Side-chain substitutions in an antibody against a BrnT family toxin

The target is a bacterial BrnT family toxin: MDCEFDPQKSAINKEKHGIDFIEAQQLWQDITALEVPARSETEERYALIAFYNCKIWTVIFTRREGKIRIISCRRARDGEKKAYHNS

The starting design is an antibody Fv with heavy and light variable domains: VH: EVQLVQSGAEVKKPGESLKISCKGSGYTFANYFIAWVRQMPGKGLEWMGMIRPRFSATSYSPSFQGQVTISADKSITTAYLQWSSLKASDTAMYYCARLGHGRVLAFDYWGQGTLVTVSS VL: DIVMTQTPLSSPVTLGQPASISCRSSQSLLSHLGEERLSWLQQRPGQPPRLLIYKASNRFSGVPDRFSGSGAGTDFTLKISRVEAEDVGVYYCMQLRQAPLTFGGGTKVEIK

Backbone model:
Amino acid sequence: MDCEFDPQKSAINKEKHGIDFIEAQQLWQDITALEVPARSETEERYALIAFYNCKIWTVIFTRREGKIRIISCRRARDGEKKAYHNS
Amino acid sequence: EVQLVQSGAEVKKPGESLKISCKGSGYTFANYFIAWVRQMPGKGLEWMGMIRPRFSATSYSPSFQGQVTISADKSITTAYLQWSSLKASDTAMYYCARLGHGRVLAFDYWGQGTLVTVSS
Amino acid sequence: DIVMTQTPLSSPVTLGQPASISCRSSQSLLSHLGEERLSWLQQRPGQPPRLLIYKASNRFSGVPDRFSGSGAGTDFTLKISRVEAEDVGVYYCMQLRQAPLTFGGGTKVEIK
């Protein structure tokens, strides 16, 4: 996958949420992942809600020149889990 | 109607490069995985890998990782399977297939196949 | 990897009689969404595969009702209630539970 991210933010995300942005790329392998628009005031952002390593995660990303830019990744919230299961 | 139309048969020599294509129509191409499936002569089916064109997100079978490249061009709704250096053991029929989502989670539409023959 | 094992390897059948094909997986195919991620494909001689059954028991559009799928977990069955000449070919089960996606070895249905 053509992916980019800030390495320092990836390391912070690993410390805070238990997943870095290299590992978060695995979320795109979930063939039942749910993509929804994410709120942003400055750019189009998207959330991918996907199953990985026995957990449901939400990765926030944007699209740039044919690449995915990962912004953050965290455990899915209850509403996001419901949307994933009901989609 | 959903269609997957593959490029024509190829006869190649070992060491040559090759790129075969699968053009999708009748649906929103970027939203569906396209898989490549190998069938060696007289043998069963093998999943080689797949791509979701919207994200250029690829998944490869470990048996094919590093052996082929899967890619897509959304502007012409086409997926590709590519070898940098063919071997005689690459002689096979190659199919593309679309992975449905939502209700029909399965390979619901298949291309007609591309026969690749690699011989000295 | 999830290994898919089909039996029998060959099923010669008299026209109008039933056929039954078994598929066993090395791991449960039940997904985190509560769905059995098992498909059945038919490959007629000289043709690409086509989808018959998805999610273990659902007939795909245009598939005759003489084809039915059943099973759960690790044991799945495809049945053809009355075999017709056009049903000759090789039948494959396929799991979509986890990558790498894997097929069974195939069952050849032929008229005796």

Residues are numbered sequentially along each chain, and antibody residues are marked heavy or light. On the target, the site includes helical Trp28, Gln29, Tyr84 and His85, strand residues Glu35, Phe51, Phe61 and Arg63, and loop residues Met1, Ile31, Thr32 and Ser87. All structures and outcomes here are computed predictions, and none has been measured. Each trial makes one substitution in the running best and is compared with it.

Q: In CDR-L1, light His32 rests against target Phe51 and Tyr84 and hydrogen bonds to Tyr84. What does light His32 to Val do?

A: It comes out behind in the prediction, and the start remains the running best. The complex cannot be modelled reliably, so new contacts are unknown. Valine has neither a ring nor a polar group, and either loss may matter.

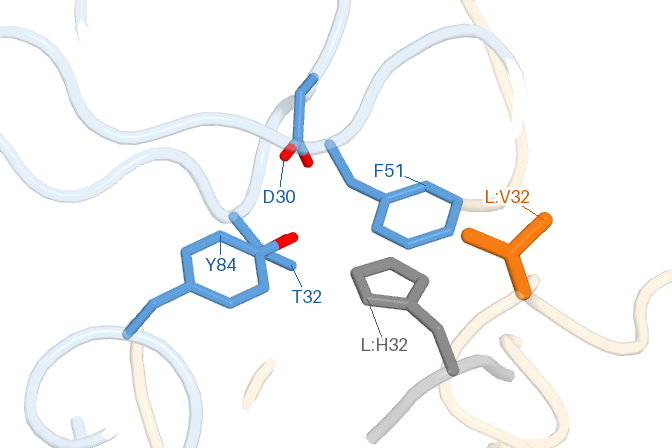
Light His32 to Val near target Asp30, Thr32, Phe51 and Tyr84, with the old side chain gray, the new one orange and target residues blue. Only one of the repeated predictions is pictured each time, with dashes for its possible hydrogen bonds; the description keeps to bonds found in a majority of the models.

Q: Light Arg37, also in CDR-L1, hydrogen bonds to target Thr32. How does light Arg37 to Thr fare?

A: The prediction puts it behind, so arginine stays. Again there is no dependable structure, but threonine is probably too short to make the same bond.

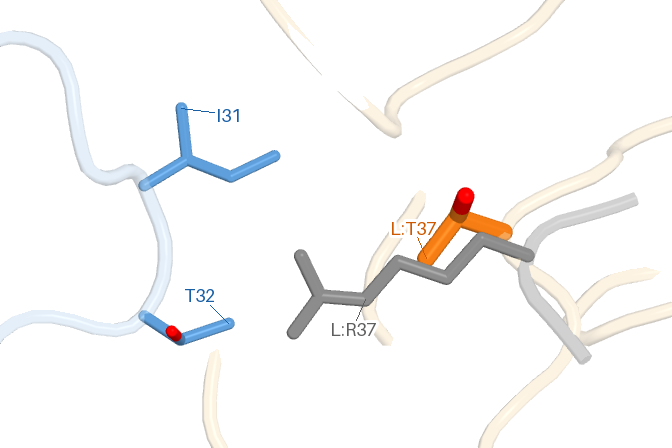
Light Arg37 to Thr, with target Ile31 and Thr32.

Q: Heavy Gly102 in CDR-H3 has no consistent contact with the target. What follows from heavy Gly102 to Lys?

A: The variant comes out ahead and becomes the running best. Lysine lies against target Thr32 and Ser87, and hydrogen bonds to Ser87 and the backbones of Thr32 and Tyr84. Its long, amine-tipped side chain appears to reach acceptors that glycine cannot.

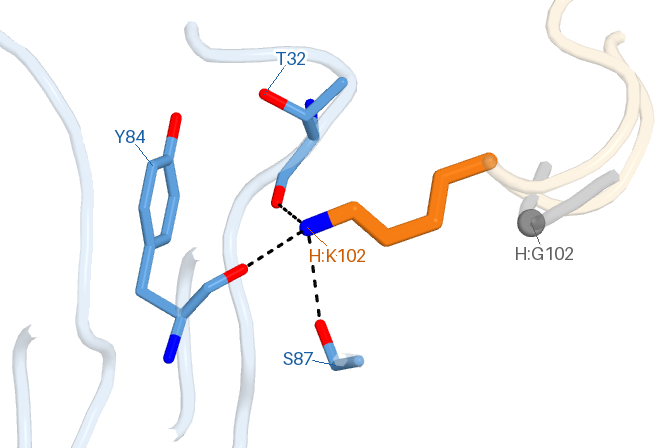
Heavy Gly102 to Lys, with target Thr32, Tyr84 and Ser87.

Q: Heavy Ser56 in CDR-H2 only grazes target Met1. What about heavy Ser56 to Met?

A: The two are about level in the prediction, and serine is kept. Methionine also just brushes Met1, so its extra length seems to find little use.

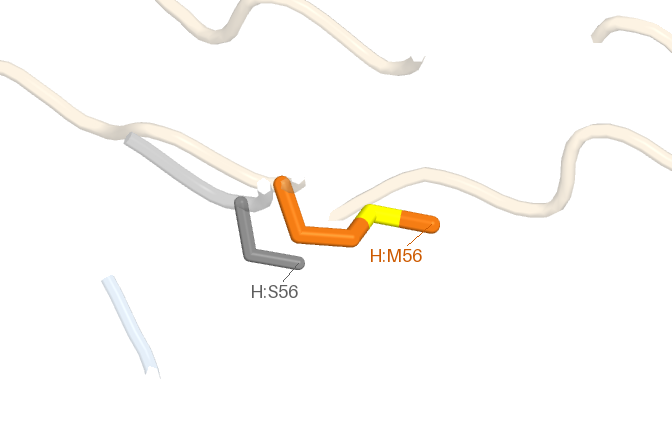
Heavy Ser56 to Met, with no target residue near enough to draw.

Q: Heavy Phe33 in CDR-H1 sits against target Ile31. How does heavy Phe33 to Trp compare?

A: Tryptophan comes out ahead in the prediction and is carried forward. It meets the same Ile31. It may fit there better than phenylalanine, but the contacts alone do not explain the gain.

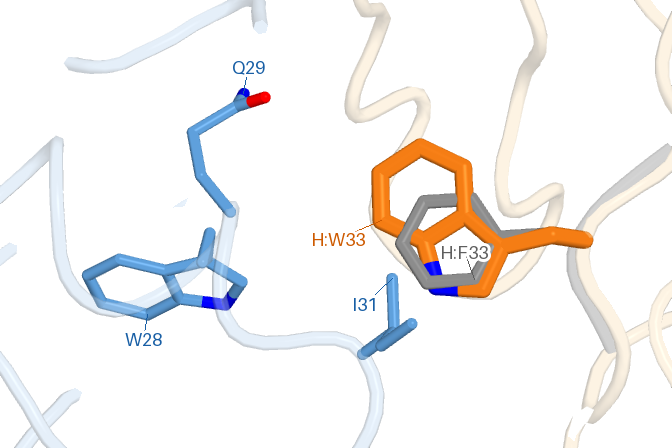
Heavy Phe33 to Trp, with target Trp28, Gln29 and Ile31.

Q: Heavy Thr58 in CDR-H2 makes a backbone hydrogen bond to target Gln29. What is the effect of heavy Thr58 to Asp?

A: The result is roughly a tie, leaving threonine in place. The bond to Gln29 persists, plausibly because aspartate can leave the backbone where it is.

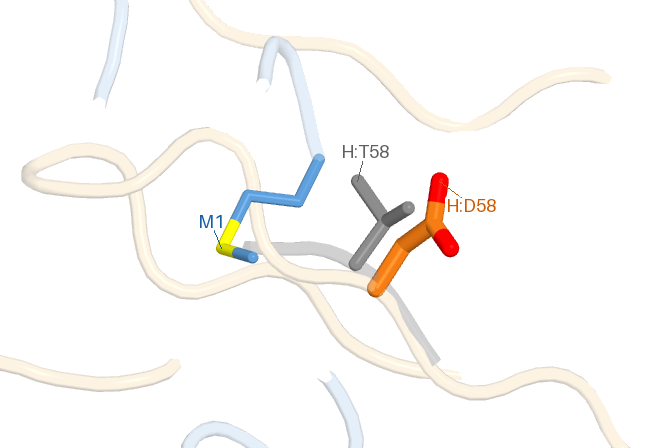
Heavy Thr58 to Asp, with target Met1.

Q: Heavy Leu105 in CDR-H3 nestles against target Ile31 and Thr32. Where does heavy Leu105 to Glu land?

A: It lands far behind in the prediction and is dropped. No trustworthy model of the complex emerges. A likely cause is the cost of putting a charge, which prefers water, against nonpolar Ile31.

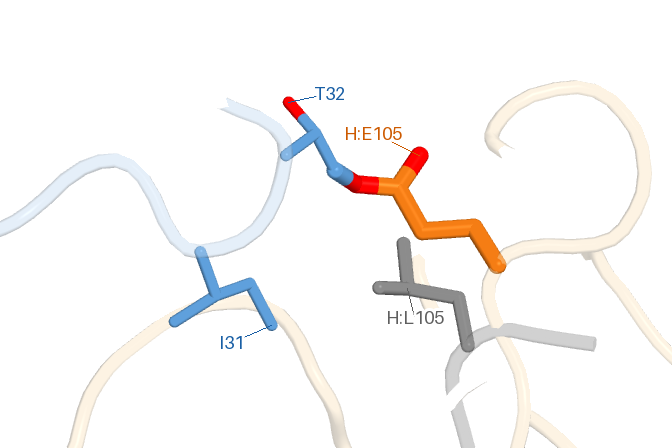
Heavy Leu105 to Glu, with target Ile31 and Thr32.

Q: Heavy Arg54 in CDR-H2 forms a salt bridge with target Glu35 while touching the like-charged target Arg63. What does heavy Arg54 to Gly do?

A: Glycine comes out behind, and arginine stays. A backbone hydrogen bond to Arg63 appears, but the salt bridge is gone and heavy Phe55 loses contact with target Phe61. Those losses seem to outweigh any relief from repulsion, and glycine may also loosen the loop.

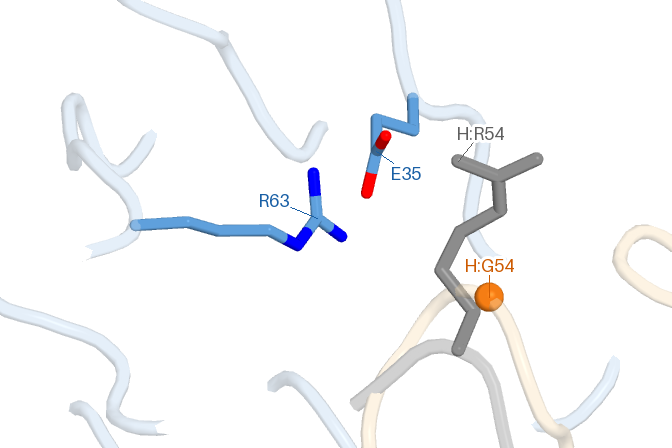
Heavy Arg54 to Gly, with target Glu35 and Arg63.

Q: How does heavy Thr58 to Leu fare, at the position whose backbone bonds to target Gln29?

A: The prediction places it far behind, so threonine remains. Leucine makes no lasting target contact, and heavy Phe55 loses a contact with target Leu48. Since aspartate is tolerated here, the bulky nonpolar side chain may shift how the loop sits, though the contacts do not show why.

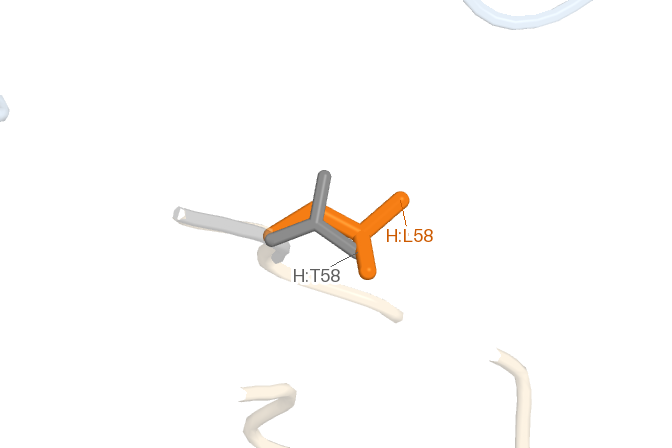
Heavy Thr58 to Leu, with the old binder laid onto the new pose and no target residue near enough to draw.

Q: Light Leu33 in CDR-L1 presses against target Thr32, Tyr84 and His85. What comes of light Leu33 to Gln?

A: It comes out far behind and is not kept. Glutamine only skims those residues. This surface, with its aromatic rings, apparently suits a branched hydrocarbon better than a polar amide.

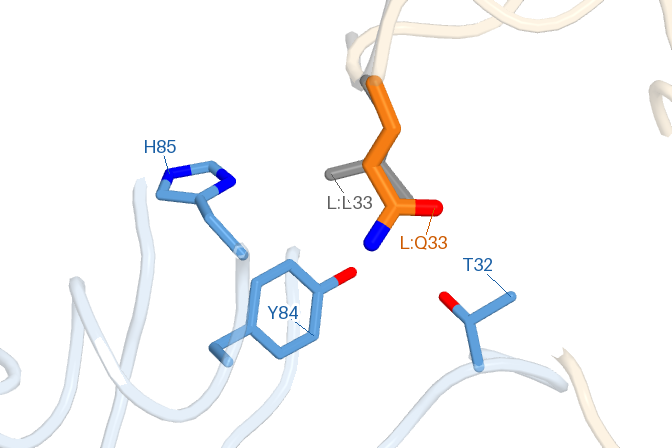
Light Leu33 to Gln, with target Thr32, Tyr84 and His85.

Q: Light His32 still touches target Phe51 and Tyr84, hydrogen bonding to the latter. What about light His32 to Phe?

A: This variant falls far behind in the prediction, and histidine stays. Phenylalanine contacts target Phe51, Ile56, Tyr84 and His85, but the hydrogen bond is lost and light Leu33 comes away from target Thr32. Together with the valine trial, this suggests that histidine's compact polar ring matters more than wider nonpolar contact.

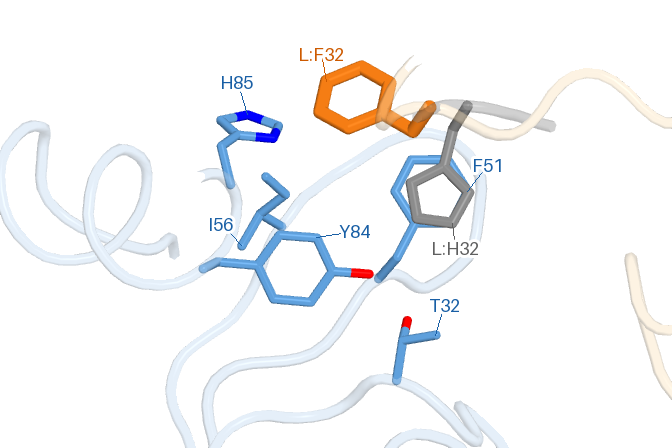
Light His32 to Phe, with target Thr32, Phe51, Ile56, Tyr84 and His85.

Q: Heavy Trp33 lies against target Ile31. How does heavy Trp33 to Ile compare?

A: It comes out about even, so tryptophan is retained. Isoleucine still meets Ile31, while other contacts rearrange. Heavy Met50 reaches Ile31, heavy Arg52 bonds to the backbone of target Asp30, and heavy Phe55 trades target Trp28 for Tyr46. Heavy Arg54 loses both its salt bridge to target Glu35 and its closeness to Arg63. These changes may cancel out, and size alone does not account for the preferences at this position.

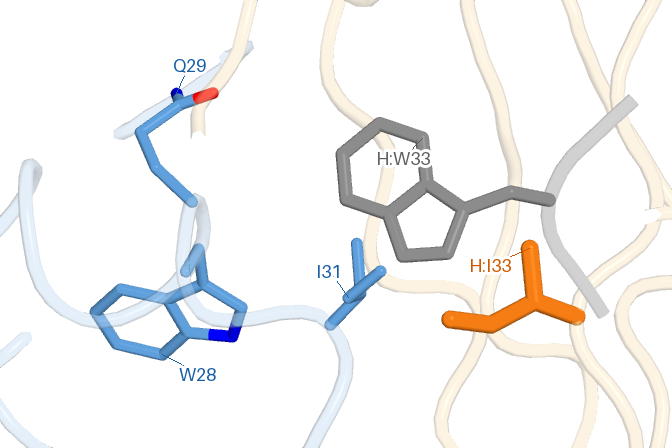
Heavy Trp33 to Ile, with target Trp28, Gln29 and Ile31.

Q: Heavy Phe55 in CDR-H2 sits among target Trp28, Glu35, Leu48 and Phe61. What is the effect of heavy Phe55 to Tyr?

A: The prediction puts tyrosine ahead, and it joins the running best. The ring keeps Trp28 and Phe61, though not Leu48, and a hydrogen bond to Glu35 forms. Heavy Ser56 also gains a bond between its backbone and that of target Met1. A ring bearing a hydroxyl probably suits an aromatic patch with a carboxylate at its edge.

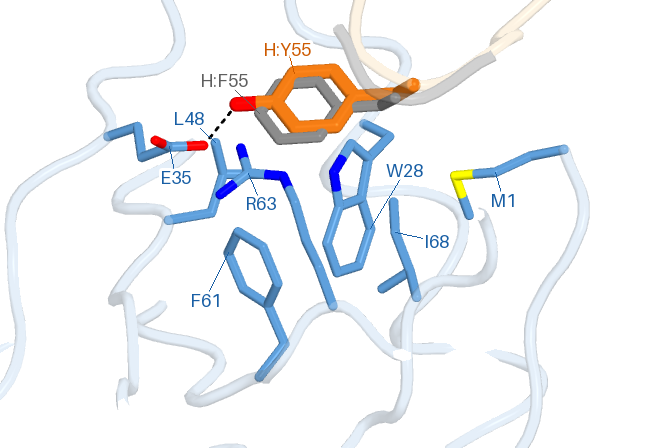
Heavy Phe55 to Tyr, with target Met1, Trp28, Glu35, Leu48, Phe61, Arg63 and Ile68.

Q: With heavy Leu105 resting on target Ile31 and Thr32, what does heavy Leu105 to Ala do?

A: Alanine ends up far behind, and leucine stays. The short side chain holds no contact with the target, and the bond from heavy Ser56 to target Met1 disappears. Alanine carries no charge, so losing leucine's nonpolar bulk seems costly in itself and may be part of glutamate's problem too.

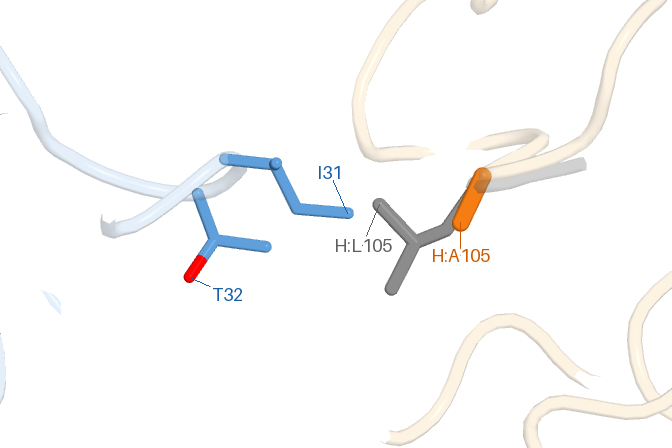
Heavy Leu105 to Ala, with target Ile31 and Thr32.

Q: Light Leu101 in CDR-L3 makes no regular contact with the target. Where does light Leu101 to Phe land?

A: It comes out ahead in the prediction, giving a new running best. Phenylalanine reaches target Ile31, and light Leu96 now touches Ile31 as well. The larger side chain likely fills a gap and helps shield the isoleucine from water.

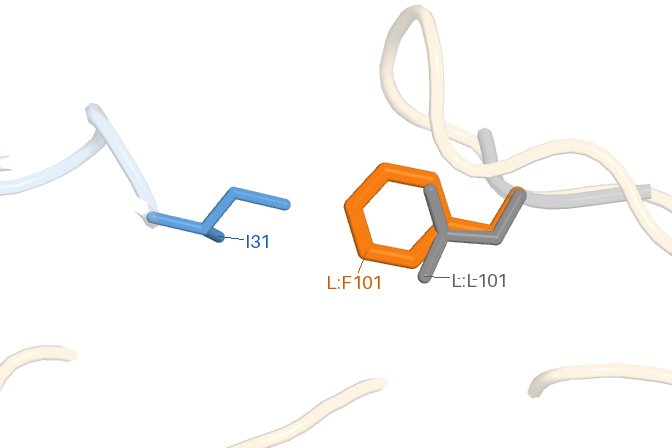
Light Leu101 to Phe, with target Ile31.

Q: Light Phe101 now leans on target Ile31. What follows from light Phe101 to Val?

A: Valine comes out behind, so phenylalanine is kept. The contact with Ile31 is lost, as is the salt bridge from heavy Arg54 to target Glu35. Like leucine, valine appears to lack the reach needed here.

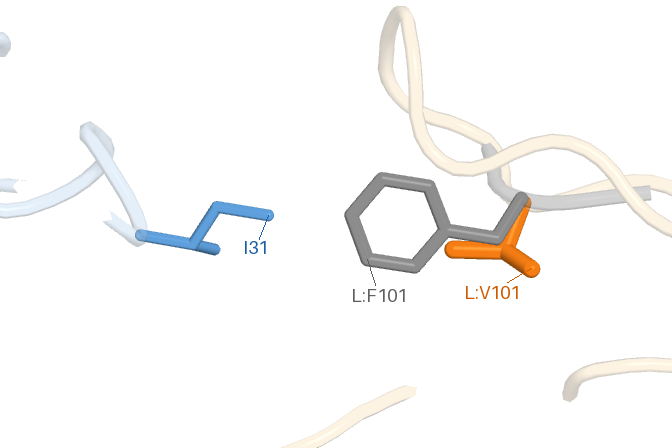
Light Phe101 to Val, with target Ile31.

Q: Light His32 retains its contacts with target Phe51 and Tyr84, including the hydrogen bond. How does light His32 to Phe fare with heavy Tyr55 and light Phe101 present?

A: The prediction has it behind, and the running best is unchanged. The ring touches target Phe51, Ile56 and His85 but leaves Tyr84, while heavy Ser59 gains a hydrogen bond to target Gln29. In both backgrounds, the missing bond to Tyr84 is a plausible cause.

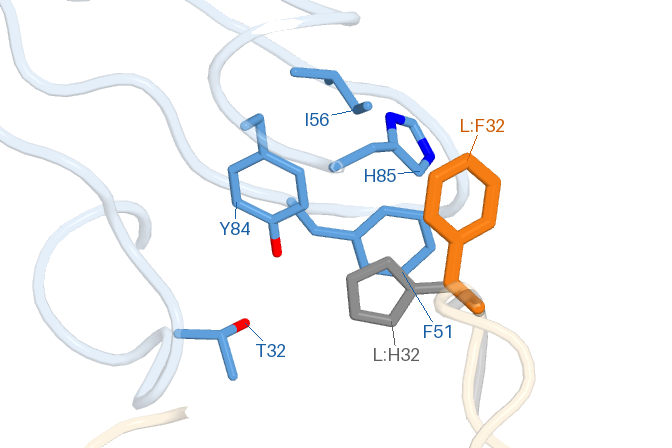
Light His32 to Phe in this background, with target Thr32, Phe51, Ile56, Tyr84 and His85.

The overall best design combines heavy Phe33 to Trp, heavy Phe55 to Tyr, heavy Gly102 to Lys and light Leu101 to Phe. It comes out far ahead of the start in the prediction, and its interface is modelled with confidence.

Its sequence is: VH: EVQLVQSGAEVKKPGESLKISCKGSGYTFANYWIAWVRQMPGKGLEWMGMIRPRYSATSYSPSFQGQVTISADKSITTAYLQWSSLKASDTAMYYCARLGHKRVLAFDYWGQGTLVTVSS VL: DIVMTQTPLSSPVTLGQPASISCRSSQSLLSHLGEERLSWLQQRPGQPPRLLIYKASNRFSGVPDRFSGSGAGTDFTLKISRVEAEDVGVYYCMQLRQAPFTFGGGTKVEIK

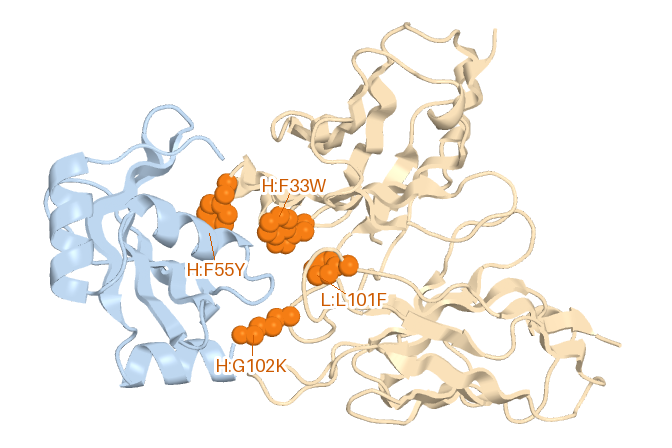
The whole final complex, with the target pale blue, the binder pale orange and side chains that differ from the start as orange spheres.

Against this target, the predictions favor surrounding Ile31 with sizeable nonpolar side chains: heavy Trp33, Leu99 and Leu105, and light Leu96 and Phe101. Leucine does best of those tried at heavy 105 and phenylalanine at light 101, while heavy 33 accepts isoleucine about as well as tryptophan. Light Leu33 extends the nonpolar contact over target Thr32, Tyr84 and His85.

Around that core, they favor polar groups that reach specific partners. Heavy Arg54 supplies a positive charge for target Glu35, and heavy Tyr55 bonds to the same residue while its ring meets target Trp28 and Phe61. Heavy Lys102 reaches target Ser87 and the backbones of Thr32 and Tyr84, and light His32 bonds to Tyr84. Arginine is preferred to threonine at light 37. There is some freedom for methionine at heavy 56 and aspartate at heavy 58.

The choices to avoid, going by the predictions, are glutamate or alanine at heavy 105, glutamine at light 33, leucine at heavy 58, glycine at heavy 54, a short side chain at light 101, and a nonpolar replacement for light His32, even one that touches more of the target.